# Substitutions in an antibody Fv against a Dabb family protein

An arginine projects from a helix of the target, a Dabb family protein from an Actinomycetes bacterium, and meets an acidic loop of the starting antibody. All structures and outcomes described here come from prediction, and none has been measured.

Target sequence: MIRHCVTLTFSPDATTEQLAAVEAGLATLPGAIDTIRAYSYGLDLGLAEGNASFVVVGDFASVADYQNYRDHPAHQEIVTTTIRPILVGRSAVQYEY

Starting Fv: VH: QVQLKQSGPGLVAPSQSLSITCTVSGFSLSDNDLSWVRQPPGKGLEWLGVISANGSPGYNSALKSRLTISKDNSKSQVFLKMNSLQSEDTARYYCASRGVLNEDEDYWGQGTSVTVSA VL: DVLMTQSPLSLPVSLGDQASISCRSSQSLLWDEVNTFLEWYLQKPGQSPKLLIYKASNRKSGVPNRFSGSGSGTDFTLKISRVEAEDLGVYYCFQNLLSPNTFGGGTKLEIK

Folding the sequences together gives this model.
């Protein structure tokens, strides 16, 4: 199993509506992309200064399945229309378990 | 065929507001983003902001307090409003769009020349 | 904000020369393993800017193959293998990964 973990930092000017659009878009992806085995995401709780704003975690059967997700038109649409307009930082890791 | 047509005043008094309309044909504002860019005379391009397909705006942080970008999907129009104009706001203002899924798409309005008389 | 630094500011060439324009970003423009959100535009006198290159190295349809983009992370280059008169104007690099999106300062390509 491959776990893909992404933290996103959003603009401090991002609105509640913009954040809701990110969540609504991500919610559609497990149904649109059949290589996703598990998928979770959420806003940072604000417990520590310097935390990222948001996290996405996806599980895949193989590196190839992760790459299919990465390159999938449904995923790229959500990234382009909801995430990139408010994005100020990104960090990612993929590991096997 | 895609067209972006701009309208708005060319001469503005200091401290007044600027309003420019970008009228779009040949693609849907509910499916595409639209950006605003300006260029002062003899200077480079400055990104002002975007309105996304879902209607959420984003702004240049230095200008955010004076900018409003909005749209009316049924009229195929995007609006740029800037308050409290000063002489440094003299520029050519463009609307522009890139395809959301088709990265080869690139469309620009003709530009609107705005002069803020001192 | 991401600072985009272009060099040179002015690039005089003879027709048929190779030209090379540099762009450096203050932050990485790499989104993932494959996607780098760096674009090149040409603005000819009296015209709106036009896209030449997207994602650092992909030519827009209709752009001649004498244009090529390269680079990764923070350092980018636009090359023109044989300059023609229609290539004259101001070239801008542009990043659209991070908000706010930002242009470089421009490079004027001119004959003489």
């Amino acid at each position: 199993m491959i776990r893909h973990c992404v933290t996103l930092t959003f603009s401090p000017d991002a609105t509640t509506e913009q954040l809701a659009a990110v969540e609504a878009g991500l919610a559609t992806l497990p149904g649109a992309i059949d290589t996703i085995r598990a998928y979770s995401y959420g806003l940072d709780l604000g417990l520590a200064e310097g935390n990222a704003s948001f996290v996405v975690v996806g599980d895949f059967a193989s590196v190839a399945d992760y790459q299919n997700y990465r390159d999938h038109p449904a995923h790229q649409e959500i990234v382009t229309t909801t995430i990139r307009p408010i994005l100020v930082g990104r960090s990612a890791v993929q590991y096997e378990y | 065929q895609v067209q972006l047509k701009q309208s708005g005043p060319g001469l503005v008094a200091p401290s007044q507001s600027l309003s420019i309309t970008c009228t779009v044909s040949g693609f849907s504002l509910s499916d595409n983003d639209l950006s605003w860019v300006r260029q002062p005379p003899g200077k480079g391009l400055e990104w002002l902001g975007v309105i996304s397909a879902n209607g959420s705006p984003g702004y240049n942080s230095a200008l955010k307090s004076r900018l409003t970008i909005s749209k009316d999907n049924s009229k195929s129009q995007v609006f740029l409003k800037m308050n409290s104009l000063q002489s440094e706001d003299t520029a050519r203002y463009y609307c522009a769009s890139r395809g959301v899924l088709n990265e080869d798409e690139d469309y620009w309005g003709q530009g609107t020349s705005v002069t803020v008389s001192a | 904000d991401v600072l985009m630094t272009q060099s040179p500011l002015s690039l005089p060439v003879s027709l048929g020369d190779q030209a090379s324009i540099s762009c450096r970003s203050s932050q990485s423009l790499l989104w993932d393993e494959v996607n780098t959100f760096l674009e090149w535009y040409l603005q000819k006198p009296g015209q709106s800017p036009k896209l030449l290159i997207y994602k650092a190295s992909n030519r827009k349809s209709g752009v001649p193959n004498r244009f090529s983009g390269s680079g990764s992370g923070t350092d980018f280059t636009l090359k023109i293998s044989r300059v023609e008169a229609e290539d004259l104007g101001v070239y801008y690099c542009f990043q659209n990964l991070l908000s706010p999106n930002t242009f470089g300062g421009g490079t004027k390509l001119e004959i003489k």

Numbering runs sequentially along each chain, and antibody residues carry the prefix VH or VL. The arginine, target R70, touches VL D32 and V34 and forms a salt bridge with VL E33, all in CDR-L1. CDR-L3 follows target residues R84 to V88, CDR-H3 rests on the helix bearing target E77, T80 and T81, and CDR-H2 reaches target Q18. Each step is compared with the parent sequence, the best design up to that point.

## Step 1: VH S56T

VH S56T, in CDR-H2, is predicted to boost binding greatly. Serine lies against target Q18, whereas threonine meets the ring of target P85. VH S52 and N54 also come to rest on target T81, the former hydrogen bonding to its backbone. The added methyl group probably helps seat the whole loop. This variant becomes the parent sequence.

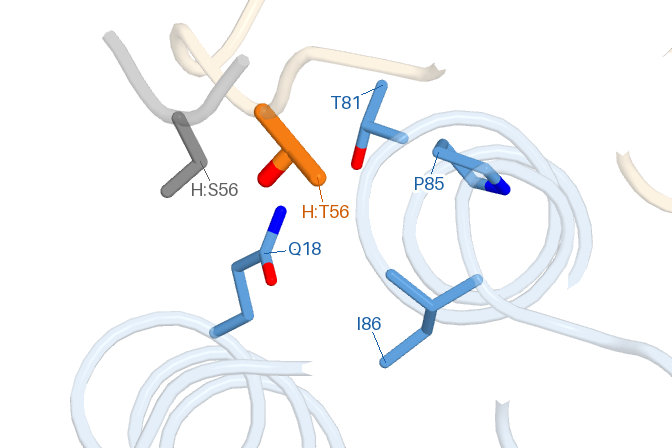
VH S56T with target Q18, T81, P85 and I86, showing the old side chain in gray, the new one in orange and the target residues in blue. In every panel, a dashed line is a polar contact in that particular model; the description keeps to bonds found in a majority of the models.

## Step 2: VL W31E, D32M and S99W

With VL W31E, D32M and S99W, predicted binding is sharply reduced. In the parent sequence, VL W31 covers target V79, L87 and R90, VL D32 touches target R70, and VL S99 hydrogen bonds to the target backbone. The variant cannot be placed reliably, so its contacts are unknown and no single substitution can be blamed.

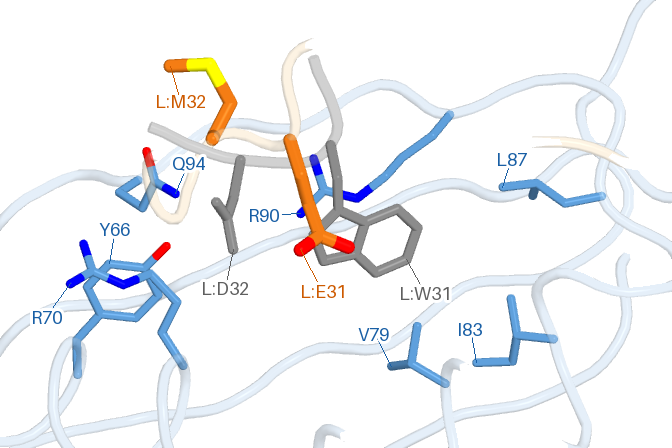
VL W31E and D32M, laid onto the parent pose, with target Y66, R70, V79, L87 and R90.

## Step 3: VL D32Y

VL D32Y is predicted to diminish binding severely. The small acid beside target R70 gives way to a bulky, neutral ring, and no dependable pose emerges. Added size, lost charge or both may be responsible.

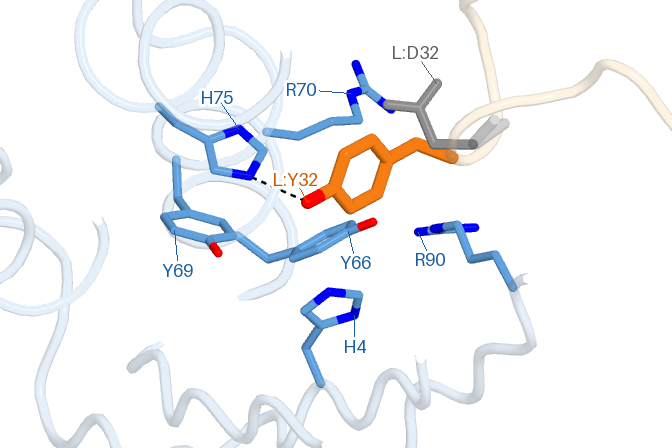
VL D32Y with target H4, Y66, Y69, R70, H75 and R90.

## Step 4: VH N54A

Predicted binding is greatly reduced by VH N54A in CDR-H2. Asparagine leans on target T81, but alanine makes no lasting contact, and across the interface VL E33 loses its packing against target R70. A lone methyl group seems too short to support this loop on the helix.

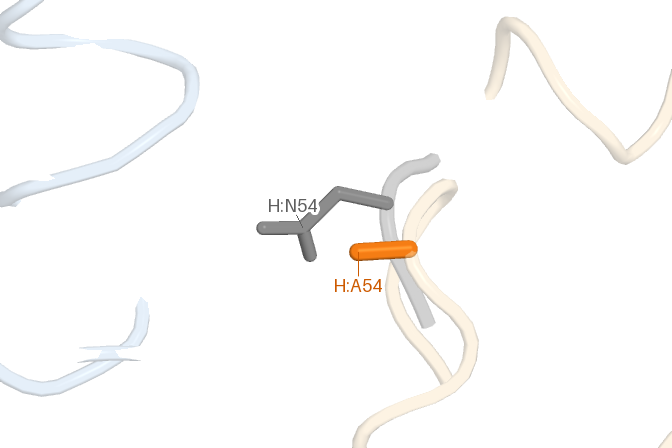
VH N54A, with the parent binder laid onto the new pose.

## Step 5: VL L97I

VL L97I, in CDR-L3, strongly reduces predicted binding. Both isomers only graze target R84 and L87. Elsewhere, VL N96 gains a hydrogen bond to target R84 and VH V100 parts from target T81. These small shifts do not explain so large a loss.

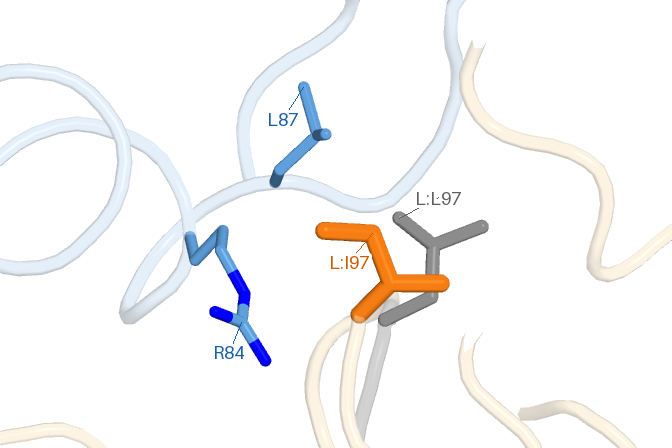
VL L97I with target R84 and L87.

## Step 6: VH E103K

The charge reversal VH E103K, in CDR-H3, is predicted to diminish binding greatly. Glutamate just brushes target Q76, and lysine finds no steady partner. Its neighbors shift, however: VH V100 leaves target E77, T80 and T81, while VH L101 picks up target T80 and VH N102 hydrogen bonds to target Q76. The new contacts apparently fail to replace the valine's grip on the helix.

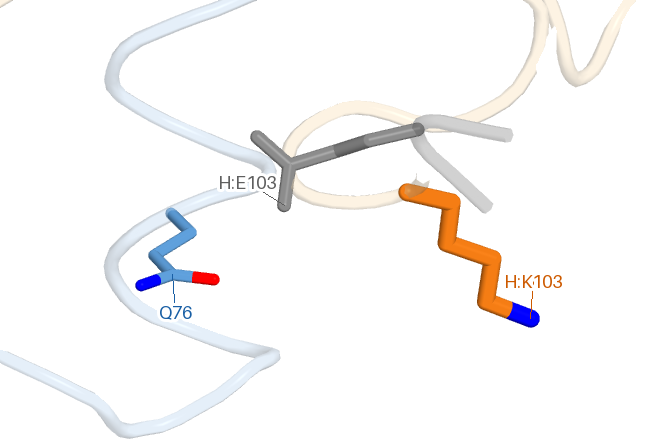
VH E103K with target Q76.

## Step 7: VL D32W

With VL D32W, predicted binding is much reduced. An indole replaces the aspartate next to target R70, and the complex has no trustworthy pose. As with tyrosine, a large neutral side chain appears poorly suited here.

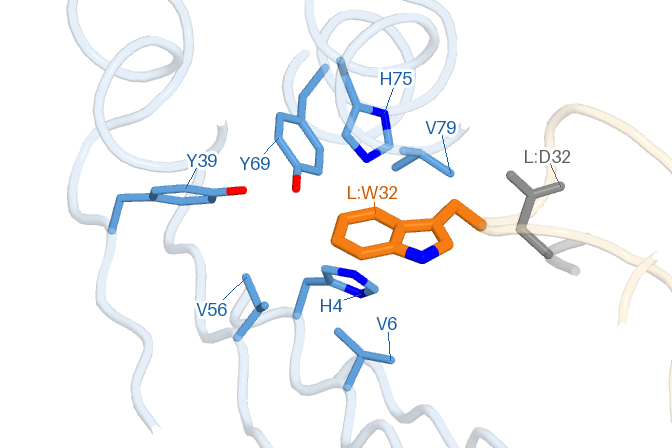
VL D32W with target H4, V6, Y39, V56, Y69, H75 and V79.

## Step 8: VH S52R with VL V34D and S99V

Together, VH S52R, VL V34D and VL S99V sharply reduce predicted binding. VH R52 exchanges the serine's hydrogen bond and packing at target T81 for contact with target P85, and other CDR-H2 contacts with target T81 and Q18 disappear. VL D34 forms a salt bridge with target R70 but approaches the like charge of target D71. VL V99 keeps the backbone pairing with target L87 while losing target P85 and I86. Any of these changes could contribute.

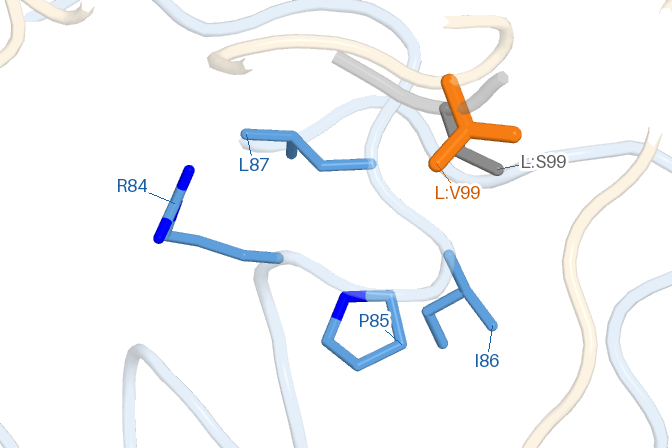
VL S99V with target R84, P85, I86 and L87.

## Step 9: VH N54V

Predicted binding is improved by VH N54V. Valine, like asparagine, sits against target T81. Its branched, nonpolar side chain plausibly suits the threonine methyl group better than an amide does, while offering the reach that alanine lacks. It joins VH T56 in the parent sequence.

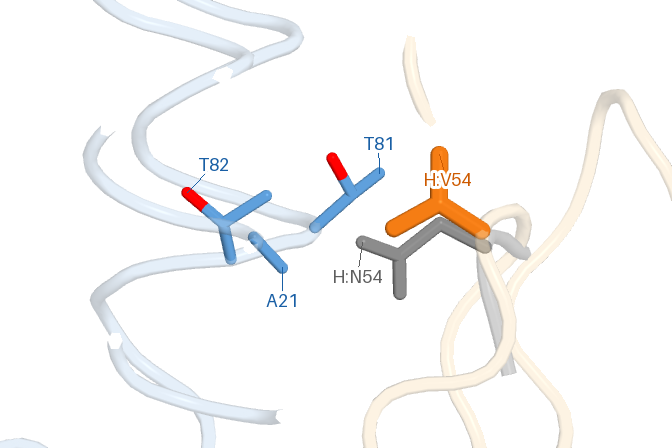
VH N54V with target A21, T81 and T82.

## Step 10: VL S99W

On its own, VL S99W in CDR-L3 is predicted to diminish binding severely. Serine hydrogen bonds to the backbone of target P85, touches target I86 and pairs its own backbone with target L87. Tryptophan merely rests on target P85, and CDR-H2 loses hydrogen bonds to target T81 and Q18. The indole probably prevents the close approach that backbone pairing requires.

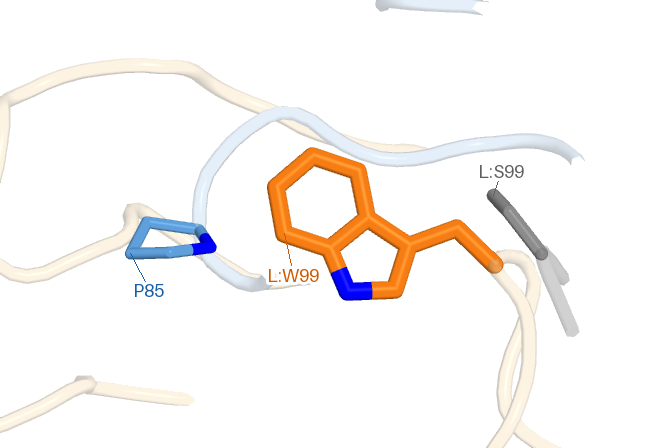
VL S99W with target P85, the parent binder laid onto the new pose.

## Step 11: VH D33S, T56P and G58L

The combination of VH D33S, T56P and G58L greatly reduces predicted binding. In CDR-H1, VH S33 loses the aspartate's faint contact with target T80 and T81. VH P56 touches target T15 and Q18 but no longer P85, and VH L58 reaches target I86. VH S52 and V54 both lose target T81, which may cost more than the new packing provides.

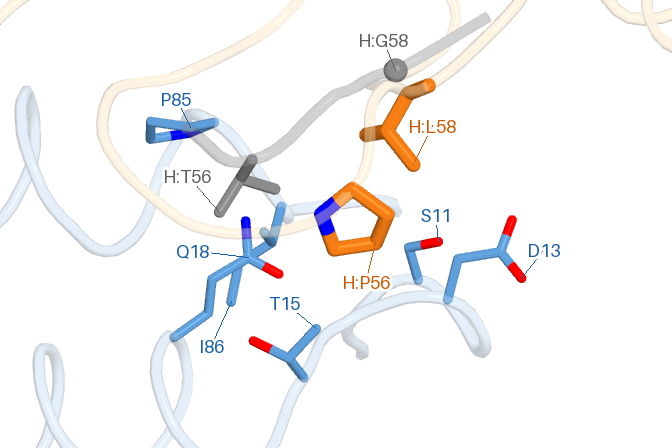
VH T56P and G58L with target T15, Q18, P85 and I86, the parent binder laid onto the new pose.

## Step 12: VL E33K

With VL E33K, predicted binding is reduced. Glutamate hydrogen bonds to target Y66 and pairs with target R70, whereas lysine holds neither. VL W31 also slips from target L87, and VL V34 from target R70. Repulsion between lysine and arginine is a likely cause.

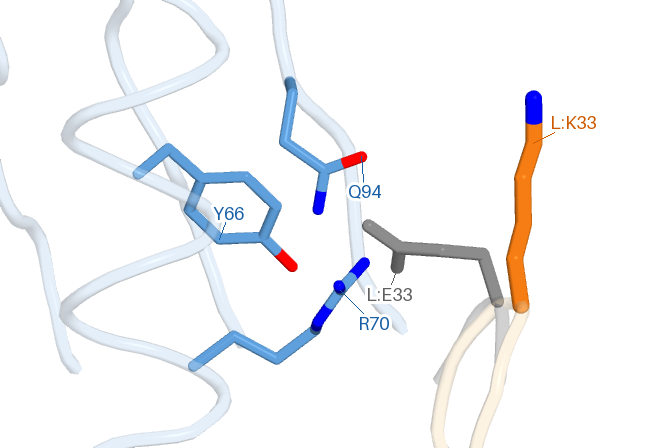
VL E33K with target Y66, R70 and Q94.

## Step 13: VH E103I

VH E103I leaves predicted binding essentially unchanged, and the parent sequence stands. Only the glancing contact with target Q76 disappears. The acid thus seems dispensable, and the loss in step 6 more likely reflects something about lysine, perhaps its positive charge.

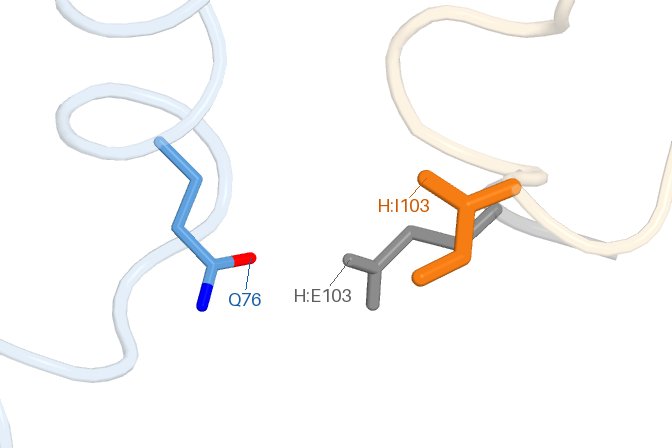
VH E103I with target Q76.

## Step 14: VL D32W

VL D32W, now in a parent sequence carrying VH V54, is again predicted to diminish binding greatly. This time the indole has a defined position against target H4, Y66, R70 and H75. However, VL W31 loses its backbone hydrogen bond to target R90, and VL E33 its packing against target R70. The larger footprint seems to come at the expense of the neighbors' fit.

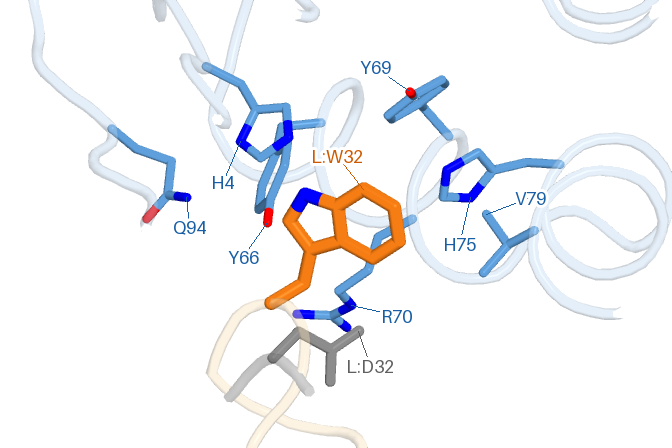
VL D32W with target H4, Y66, Y69, R70 and H75.

## Step 15: VH V54H and V100R with VL D32E

Predicted binding is steeply reduced by VH V54H, VH V100R and VL D32E together. Both valines that touch target T81 become larger and polar, and the acid beside target R70 lengthens. Lost nonpolar packing is a reasonable suspicion, but without a reliable pose the cause remains open.

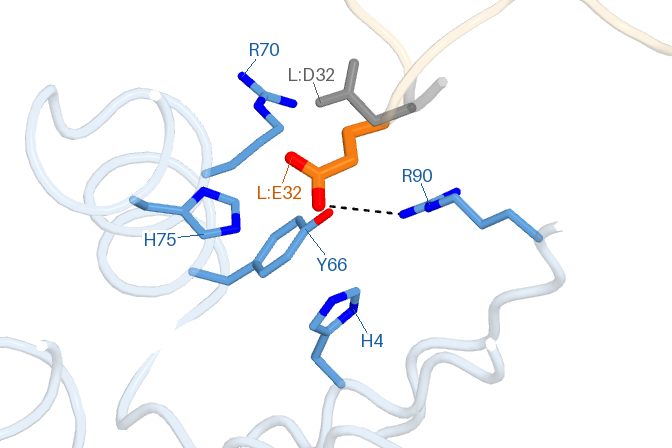
VL D32E with target H4, Y66, R70, H75 and R90.

## Step 16: VH D33N, T56V and P57L

VH D33N, T56V and P57L are jointly predicted to boost binding. Where aspartate hardly touches the helix, VH N33 hydrogen bonds to the backbone of target T80. VH V56 keeps target P85, and VH L57 keeps the backbone hydrogen bond to target Q18, although both positions stop packing against that glutamine. An amide can donate to a backbone carbonyl as a carboxylate cannot, which may explain the gain, but no variant isolates it. All three substitutions enter the parent sequence.

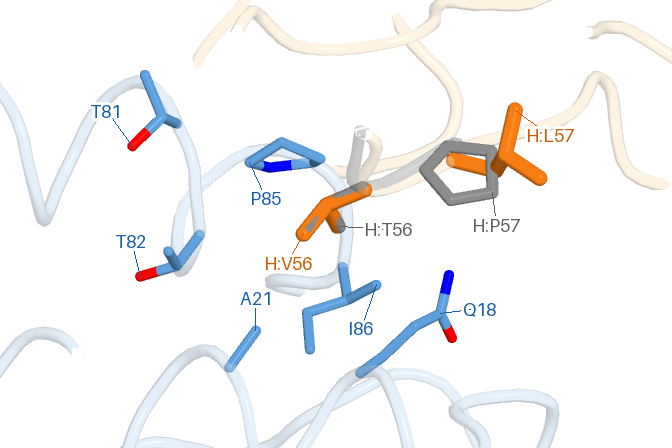
VH T56V and P57L with target Q18, A21, T81, T82, P85 and I86.

## Step 17: VH E103L with VL F37Y and K60Y

With VH E103L, VL F37Y and VL K60Y, predicted binding is about the same, and none is kept. VL Y37 lies against target R84 just as phenylalanine does. VH position 103 and VL position 60, in CDR-L2, have no persistent target contact before or after, which fits the neutral outcome.

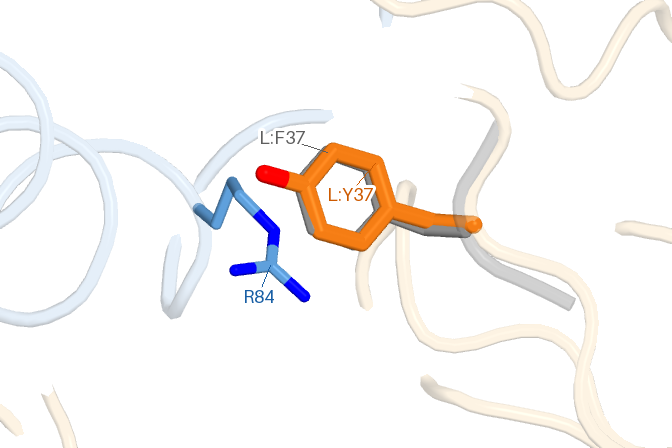
VL F37Y with target R84.

## Step 18: VH V56T with VL L29V and F37Y

VH V56T, VL L29V and VL F37Y leave predicted binding effectively unchanged, so the parent sequence is retained. VH T56 holds target P85 and adds contact with target Q18 and a hydrogen bond to the backbone of target T81. VL Y37 still meets target R84, and VL position 29 stays out of the interface. Unless the substitutions offset one another, the branched shape shared by threonine and valine seems to matter more than the hydroxyl.

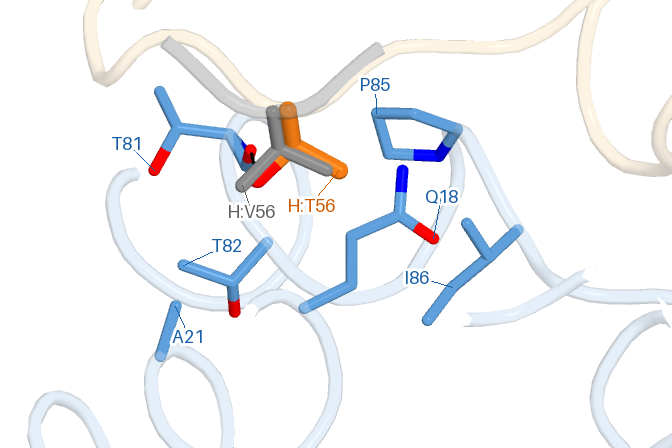
VH V56T with target Q18, A21, T81, T82, P85 and I86.

## The resulting design

The best design is that of step 16, whose predicted binding is greatly improved over the start and whose interface is confidently modelled. It carries VH D33N, N54V, S56V and P57L, with VL unaltered.

Final Fv: VH: QVQLKQSGPGLVAPSQSLSITCTVSGFSLSDNNLSWVRQPPGKGLEWLGVISAVGVLGYNSALKSRLTISKDNSKSQVFLKMNSLQSEDTARYYCASRGVLNEDEDYWGQGTSVTVSA VL: DVLMTQSPLSLPVSLGDQASISCRSSQSLLWDEVNTFLEWYLQKPGQSPKLLIYKASNRKSGVPNRFSGSGSGTDFTLKISRVEAEDLGVYYCFQNLLSPNTFGGGTKLEIK

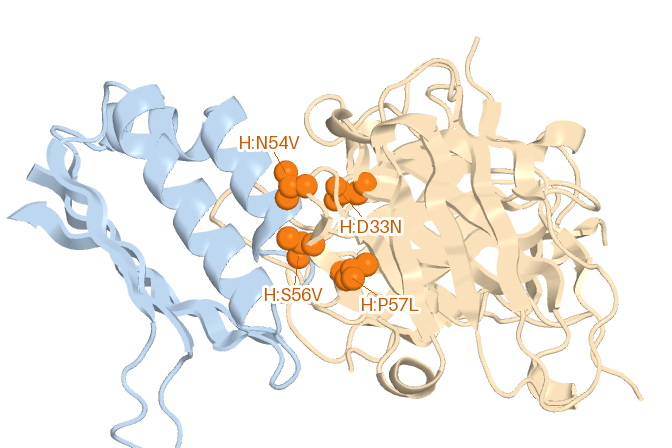
The final complex, with the target in pale blue, the binder in pale orange and the side chains that differ from the start as orange spheres.

## What this target wants from a binder

Around target T81 and P85, the predictions favor compact, branched side chains: valine at VH 54, and valine or threonine at VH 56. VH S52 and N33 add hydrogen bonds to the helix backbone, while VH V100 and L101 provide nonpolar packing. Variants that lose contacts with target T81 consistently fare worse.

Around target R70, they favor the acidic CDR-L1, with a short aspartate at VL 32 and a salt-bridging glutamate at VL 33, flanked by VL W31 on target V79, L87 and R90. Target R84 appears to accept phenylalanine or tyrosine at VL 37. Along target P85 to L87, a small serine at VL 99 supplies a hydrogen bond and leaves room for the backbones to pair.

The predictions argue against large aromatics at VL 32 or 99, lysine at VL 33 or VH 103, alanine at VH 54 and, for unclear reasons, isoleucine at VL 97. Overall, they favor modest changes in shape that preserve the contacts of neighboring residues.